The target is a protein containing a HicB-like antitoxin domain, a family known from bacterial toxin-antitoxin systems. The site is a strand and the helix beside it, plus nearby loops, and the binder is a nanobody, numbered sequentially rather than by an antibody scheme. All structures and binding outcomes here are computed predictions, and none is an assay measurement.

Target sequence: MIRTYQYYAIFNFAEDGINVTFPDLPGCITCGDSVDEALLMAKEALELFLDGEPVEDIPPPQWLMPELLNLKDKAYLIEASITYY

Starting design: QVQLQESGGGLVQPGGSLRLSCAASGSISAIYSTGWYRQPPGKQREWVATILSNGRIIYADSVKGRFAISRDNAKNTVYLQMNDLKPEDTAVYYCNAKAHGRLSWGQGTQVTVSS

In silico complex, binder last:
């Protein structure tokens, strides 16, 4: 069975790269040196986070459109598909 | 393959301190993230702190200002310095490591904060 999940990621643009966090998934954290790399890393981090959790323990997405408090922040919707056997 | 071993847990009084260690071995060059998590008795595992390969550190709000994560690259070890410990910090503490395509967990170390 394949389940598809969508969560917003916050991209924080810092001097030495891009920090990626997921407001609804504490500890699902990564980084990249460009937007394209950070998007790829965000998808991988989300997949690893979700694949390691039972379905009943996965927090529902509650953050629908973040209020961005930092001019260096952007929100991206990240999609992951997890196969359950 | 990355193998992780936590150590440094124990019994401590409120207000005390402990330093946890997470020693990594195996294919460690691909690790981009090392995190600390804790599972209080009867509760879900919760995130505590993360250190990224680029040196960035992020803390959960509940531990900010009391806990400090650090890394010793020569020893391939990540530390969690826990200060001003409270009974609610009682949990099994786990570290994990994220490398491209793989997530590895340690076995956990018990921290008990009790009067």

At the outset, the nanobody's W47, T50, L52 and I58 gather around target I29, and its Y32 lies against target T30 and M41. At the edges, binder R45 and R56 form salt bridges with target E53 and D16, respectively.

The first trial grafts T50S onto the starting design and loosens its predicted grip. T50, in CDR2, rests against target I29, whereas the serine variant cannot be placed reliably. Serine lacks threonine's methyl group, which may be needed against this hydrophobic residue. The start remains the working design.

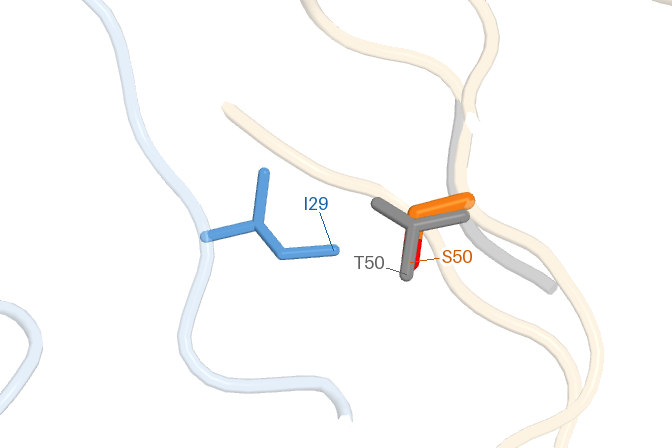
T50S beside target I29, with the old side chain gray, the new one orange and target residues blue. Throughout, dashed lines are the polar contacts of just the one model drawn; the text counts only contacts that most of the models share.

Variant S53R/R102S shows a gain in predicted affinity and becomes the working design. Position 53, in CDR2, makes no consistent contact before or after, and position 102, in CDR3, only grazes target L48 either way. Binder K98 picks up a hydrogen bond to the backbone of target G27, but the changed residues' own contacts don't explain the gain.

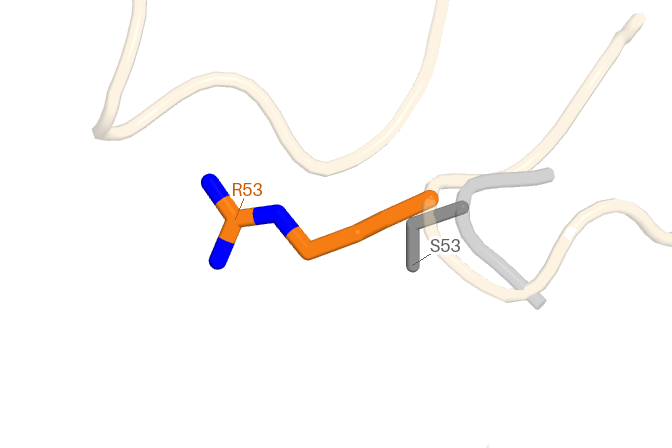
S53R, with no target residue close enough to be drawn.

With L52V, modelled engagement of the target wanes. L52, in CDR2, spans target I29, T30 and C31, while valine reaches only I29, and binder K98 loses its hydrogen bond. Valine seems too short to cover the strand, so leucine stays.

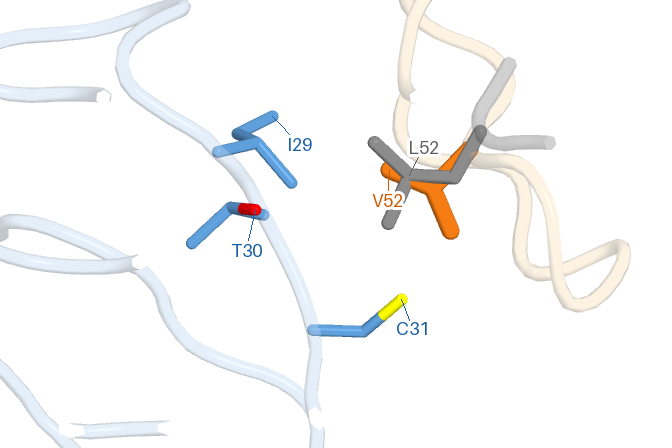
L52V with target I29, T30 and C31.

Putting L52F into the working design greatly loosens its predicted grip. Leucine's contacts along the strand give way to an uncertain binding position. Phenylalanine is hydrophobic too, so the likely problem is fitting a large, rigid ring into this space.

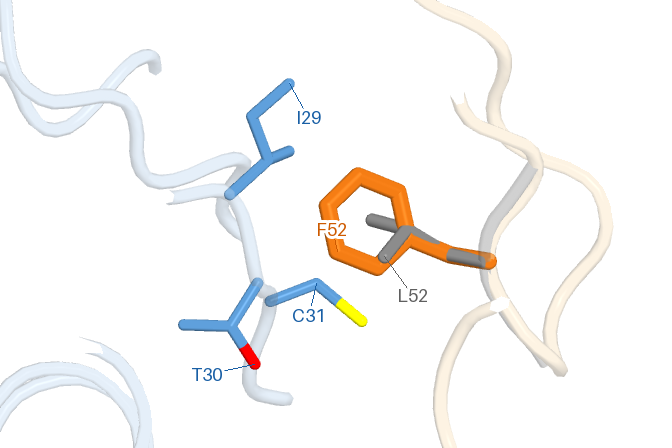
L52F overlaid on the working design's pose, with target I29, T30 and C31.

Variant S102R gives essentially no change in computed affinity. Both side chains merely brush target L48, and serine is retained. Because this reverses half of S53R/R102S at no clear cost, the earlier gain probably comes from S53R.

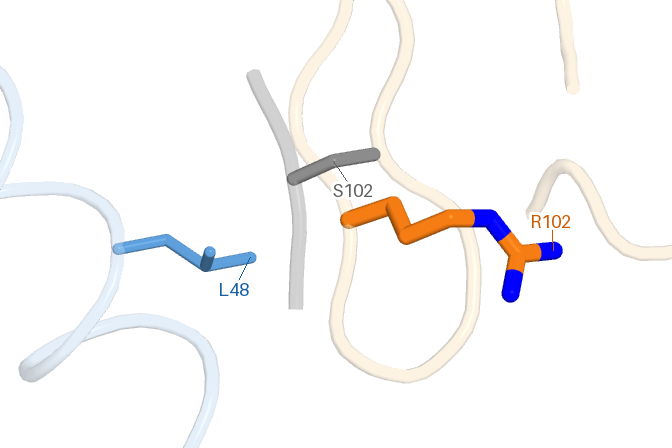
S102R near target L48.

Predicted engagement falls sharply with L52F/S102T. No dependable arrangement emerges to replace L52's strand contacts or S102's light touch on target L48. L52F does similar damage alone, so this says little about threonine at 102.

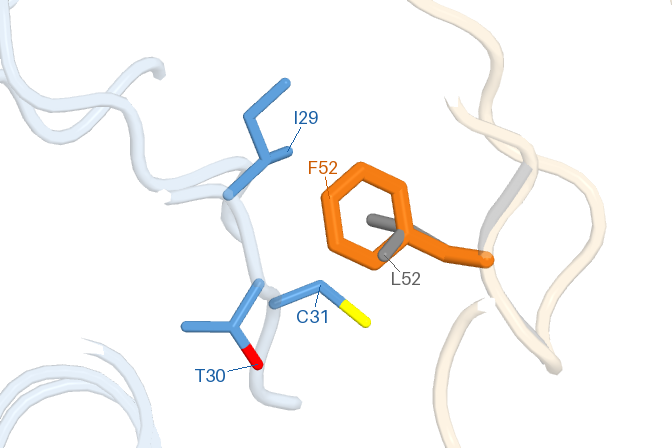
L52F from L52F/S102T, overlaid on the working design's pose, with target I29, T30 and C31.

Adding A99L leaves the modelled grip about the same. This CDR3 alanine skims target E44 and L48, and leucine skims only L48. The extra hydrophobic bulk apparently finds little to cover, and the change is not kept.

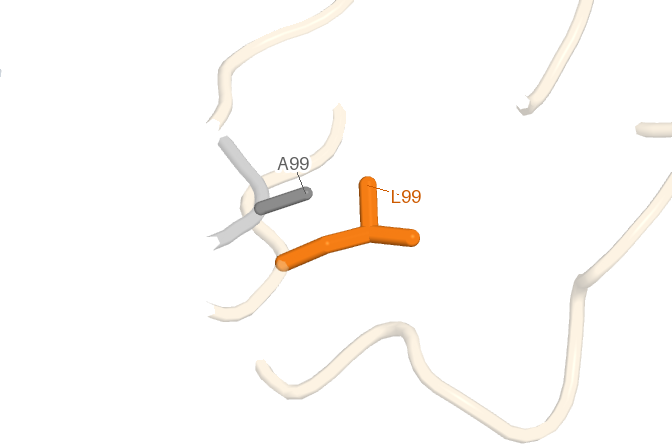
A99L, with no target residue near enough to be shown.

Variant S33Y/S102R brings a large loss in predicted affinity. S33, in CDR1, sits at the fringe of target I29 and S102 at the fringe of target L48, but the variant has no trustworthy placement. Since S102R is neutral alone, tyrosine is the likely cause, perhaps by crowding the cluster around I29.

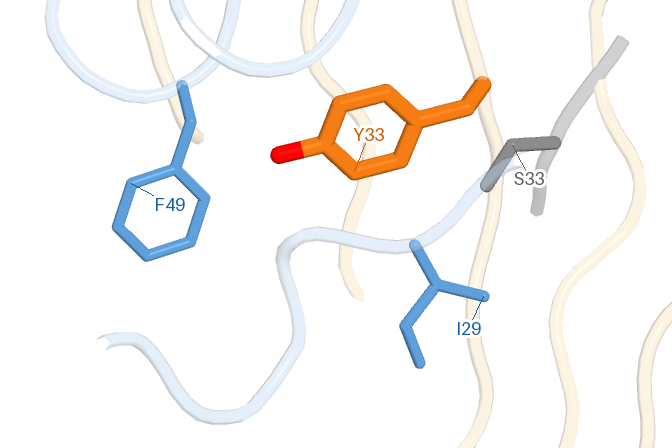
S33Y with target I29 and F49.

Computed engagement intensifies with N54H, which joins the working design. At this CDR2 position, asparagine and histidine both make only glancing contact with target C31, so the contacts offer no clear explanation.

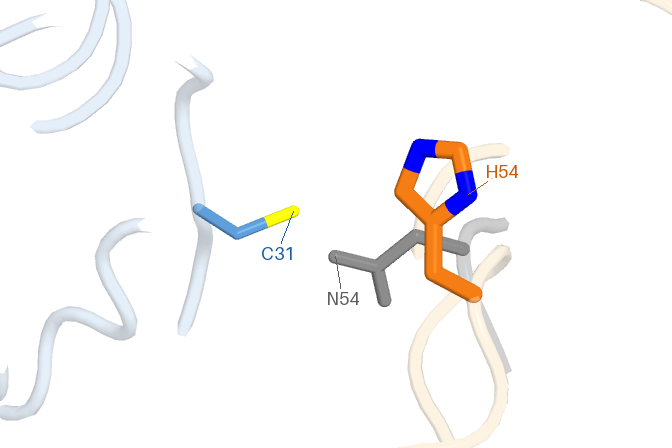
N54H next to target C31.

Grafting on Y32N/T50V loosens the predicted grip considerably. In CDR1, N32 keeps tyrosine's contact with target M41 and adds hydrogen bonds to target E37 and the backbone of target C31. V50 still meets target I29.

The whole nanobody shifts, however. Its R53 gains salt bridges to target D33 and E37, and its H100 reaches target L40. Meanwhile, the framework loses the Y37 hydrogen bond to target G27, the R45 salt bridge to target E53 and the W47 contact with target I29. The new contacts seem not to repay those losses, though neither change can be blamed individually. Both are dropped.

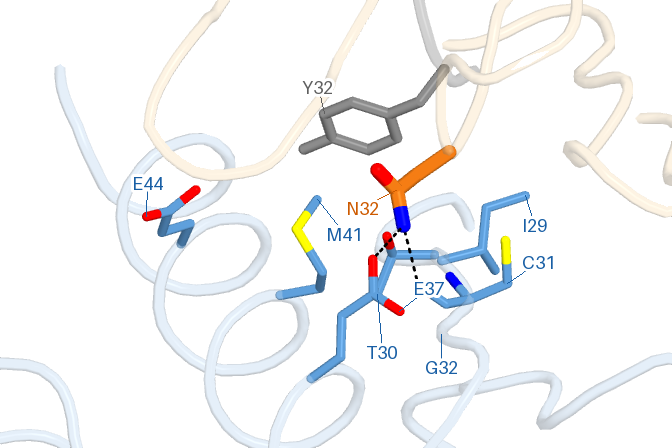
Y32N with target I29, T30, C31, G32, E37, M41 and E44.

Variant H54L/H100Y shows a steep loss in computed affinity. Beforehand, H54 grazes target C31, while H100, in CDR3, lies against target M41 and hydrogen-bonds to target E44. Afterward, the complex is too uncertain to read. Leucine may suit the acidic surroundings poorly, or tyrosine may not fit against the helix, but the trial cannot separate the two.

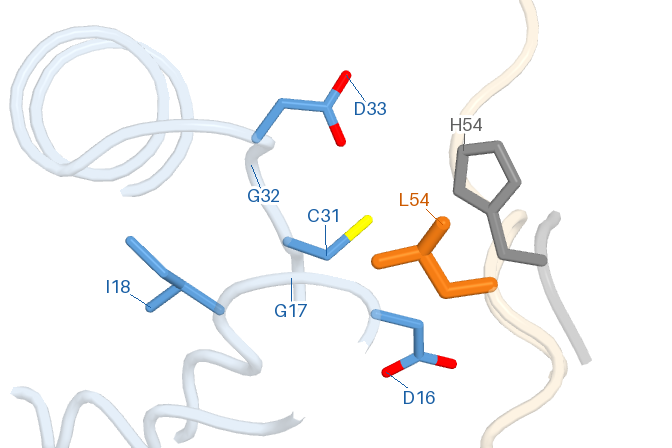
H54L with target D16, G17, I18, C31, G32 and D33.

With H100R, predicted engagement persists roughly unchanged. Arginine leans on target E44 but gives up histidine's hydrogen bond and its contact with target M41, and binder R56 loses a hydrogen bond to target N12. A positive charge near glutamate might offset this, although no salt bridge appears. Histidine stays.

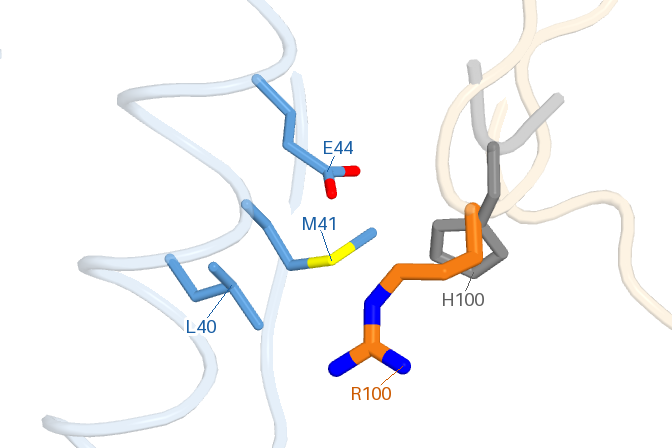
H100R with target L40, M41 and E44.

Introducing L52Y greatly weakens the modelled grip. Where leucine covers target I29, T30 and C31, tyrosine yields no reliable docking. Together with valine and phenylalanine, this suggests a space that needs leucine's reach but cannot take an aromatic ring.

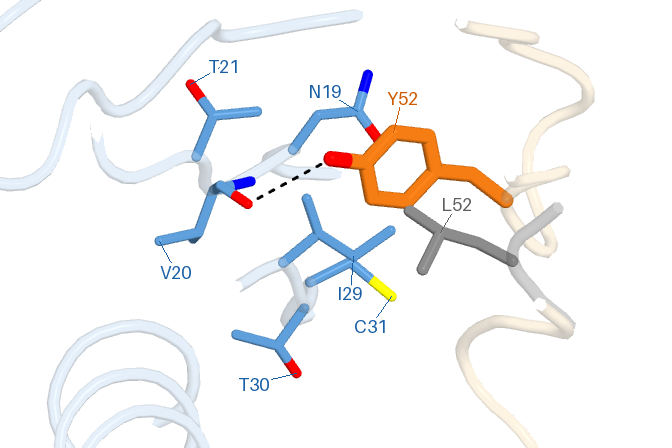
L52Y with target N19, V20, T21, I29, T30 and C31.

Variant I58Y delivers a gain in predicted affinity and is carried forward. Isoleucine at this CDR2 position contacts only target I29, while tyrosine keeps that contact and extends to target T21. Binder Y32 also gains a hydrogen bond to target E44. Here a ring seems to have room, letting it cover more of the strand surface.

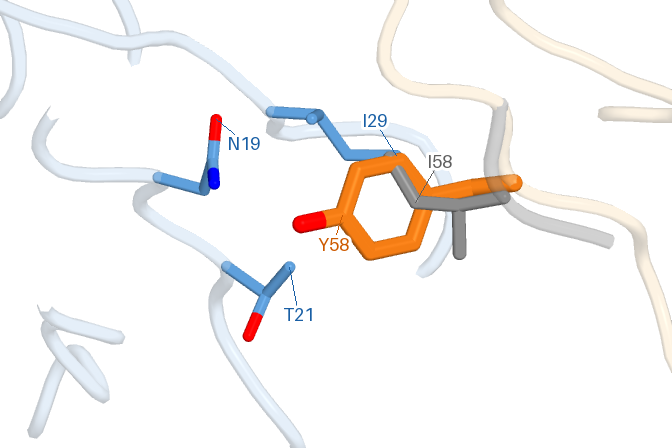
I58Y with target N19, T21 and I29.

Modelled engagement strengthens with K98L, which also enters the working design. By this stage the CDR3 lysine only brushes target G27 and L48, whereas leucine settles against M41 and A45 on the target helix. Binder Y32 trades its hydrogen bond with target E44 for one with E37, and now lies against target C31 and E37. Replacing an underused charge with a hydrophobic side chain plausibly suits this nonpolar patch.

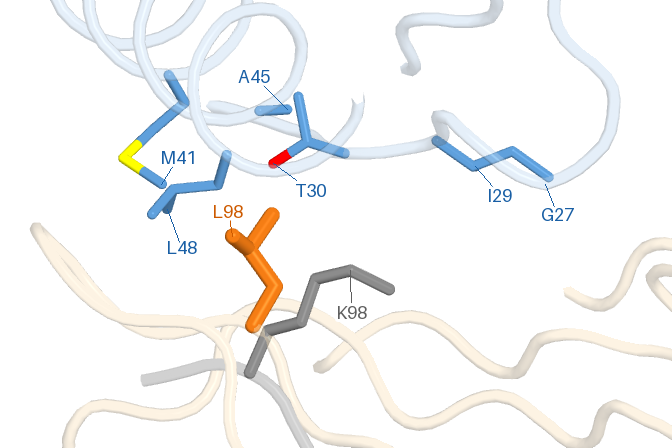
K98L with target G27, I29, T30, M41, A45 and L48.

Grafting S102N onto the working design leaves its predicted grip much as it was. Asparagine, like serine and arginine, hardly reaches target L48, so this position appears peripheral. Serine is kept.

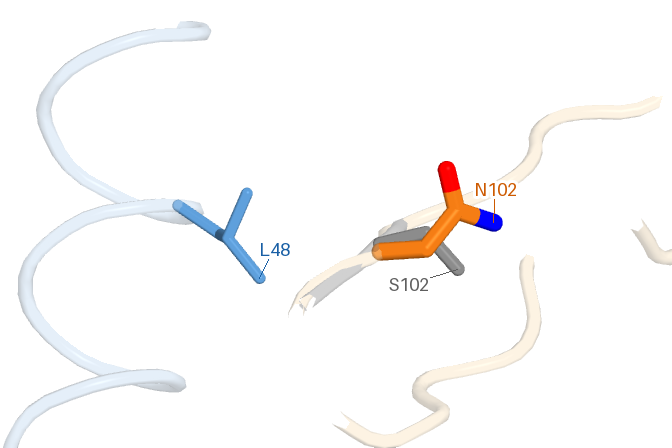
S102N near target L48.

The best design overall is therefore S53R/N54H/I58Y/K98L/R102S, predicted to bind far better than the start, with a confidently modelled interface.

Final design: QVQLQESGGGLVQPGGSLRLSCAASGSISAIYSTGWYRQPPGKQREWVATILRHGRIYYADSVKGRFAISRDNAKNTVYLQMNDLKPEDTAVYYCNALAHGSLSWGQGTQVTVSS

In this complex, binder R53 forms salt bridges with target D33 and E37, and binder H54 hydrogen-bonds to target D33. Neither interaction is evident when those changes first arrive, so they are only tentative explanations for the gains.

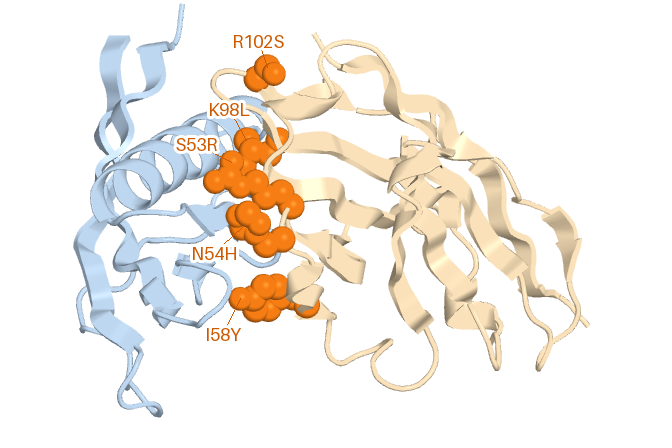
The final complex, with the target pale blue, the binder pale orange and side chains that differ from the start as orange spheres.

For this target, the predictions favor closely fitted hydrophobic cover around I29, supplied by the binder's W47, threonine at 50, leucine at 52 and tyrosine at 58. Along the target helix, they favor binder leucine at 98 against M41 and A45, with Y32 beside E37 and histidine or arginine at 100 beside E44. The acidic rim suits positive or hydrogen-bonding partners, namely binder R53, H54 and R56, plus framework Q44 and R45. Binder positions 99 and 102 offer little with the residues tried.

The predictions argue against shortening binder residues 50 or 52, or putting an aromatic ring at 52 and probably at 33. They also disfavor the pairs H54L/H100Y and Y32N/T50V, the latter adding polar contacts while pulling the framework away from the target.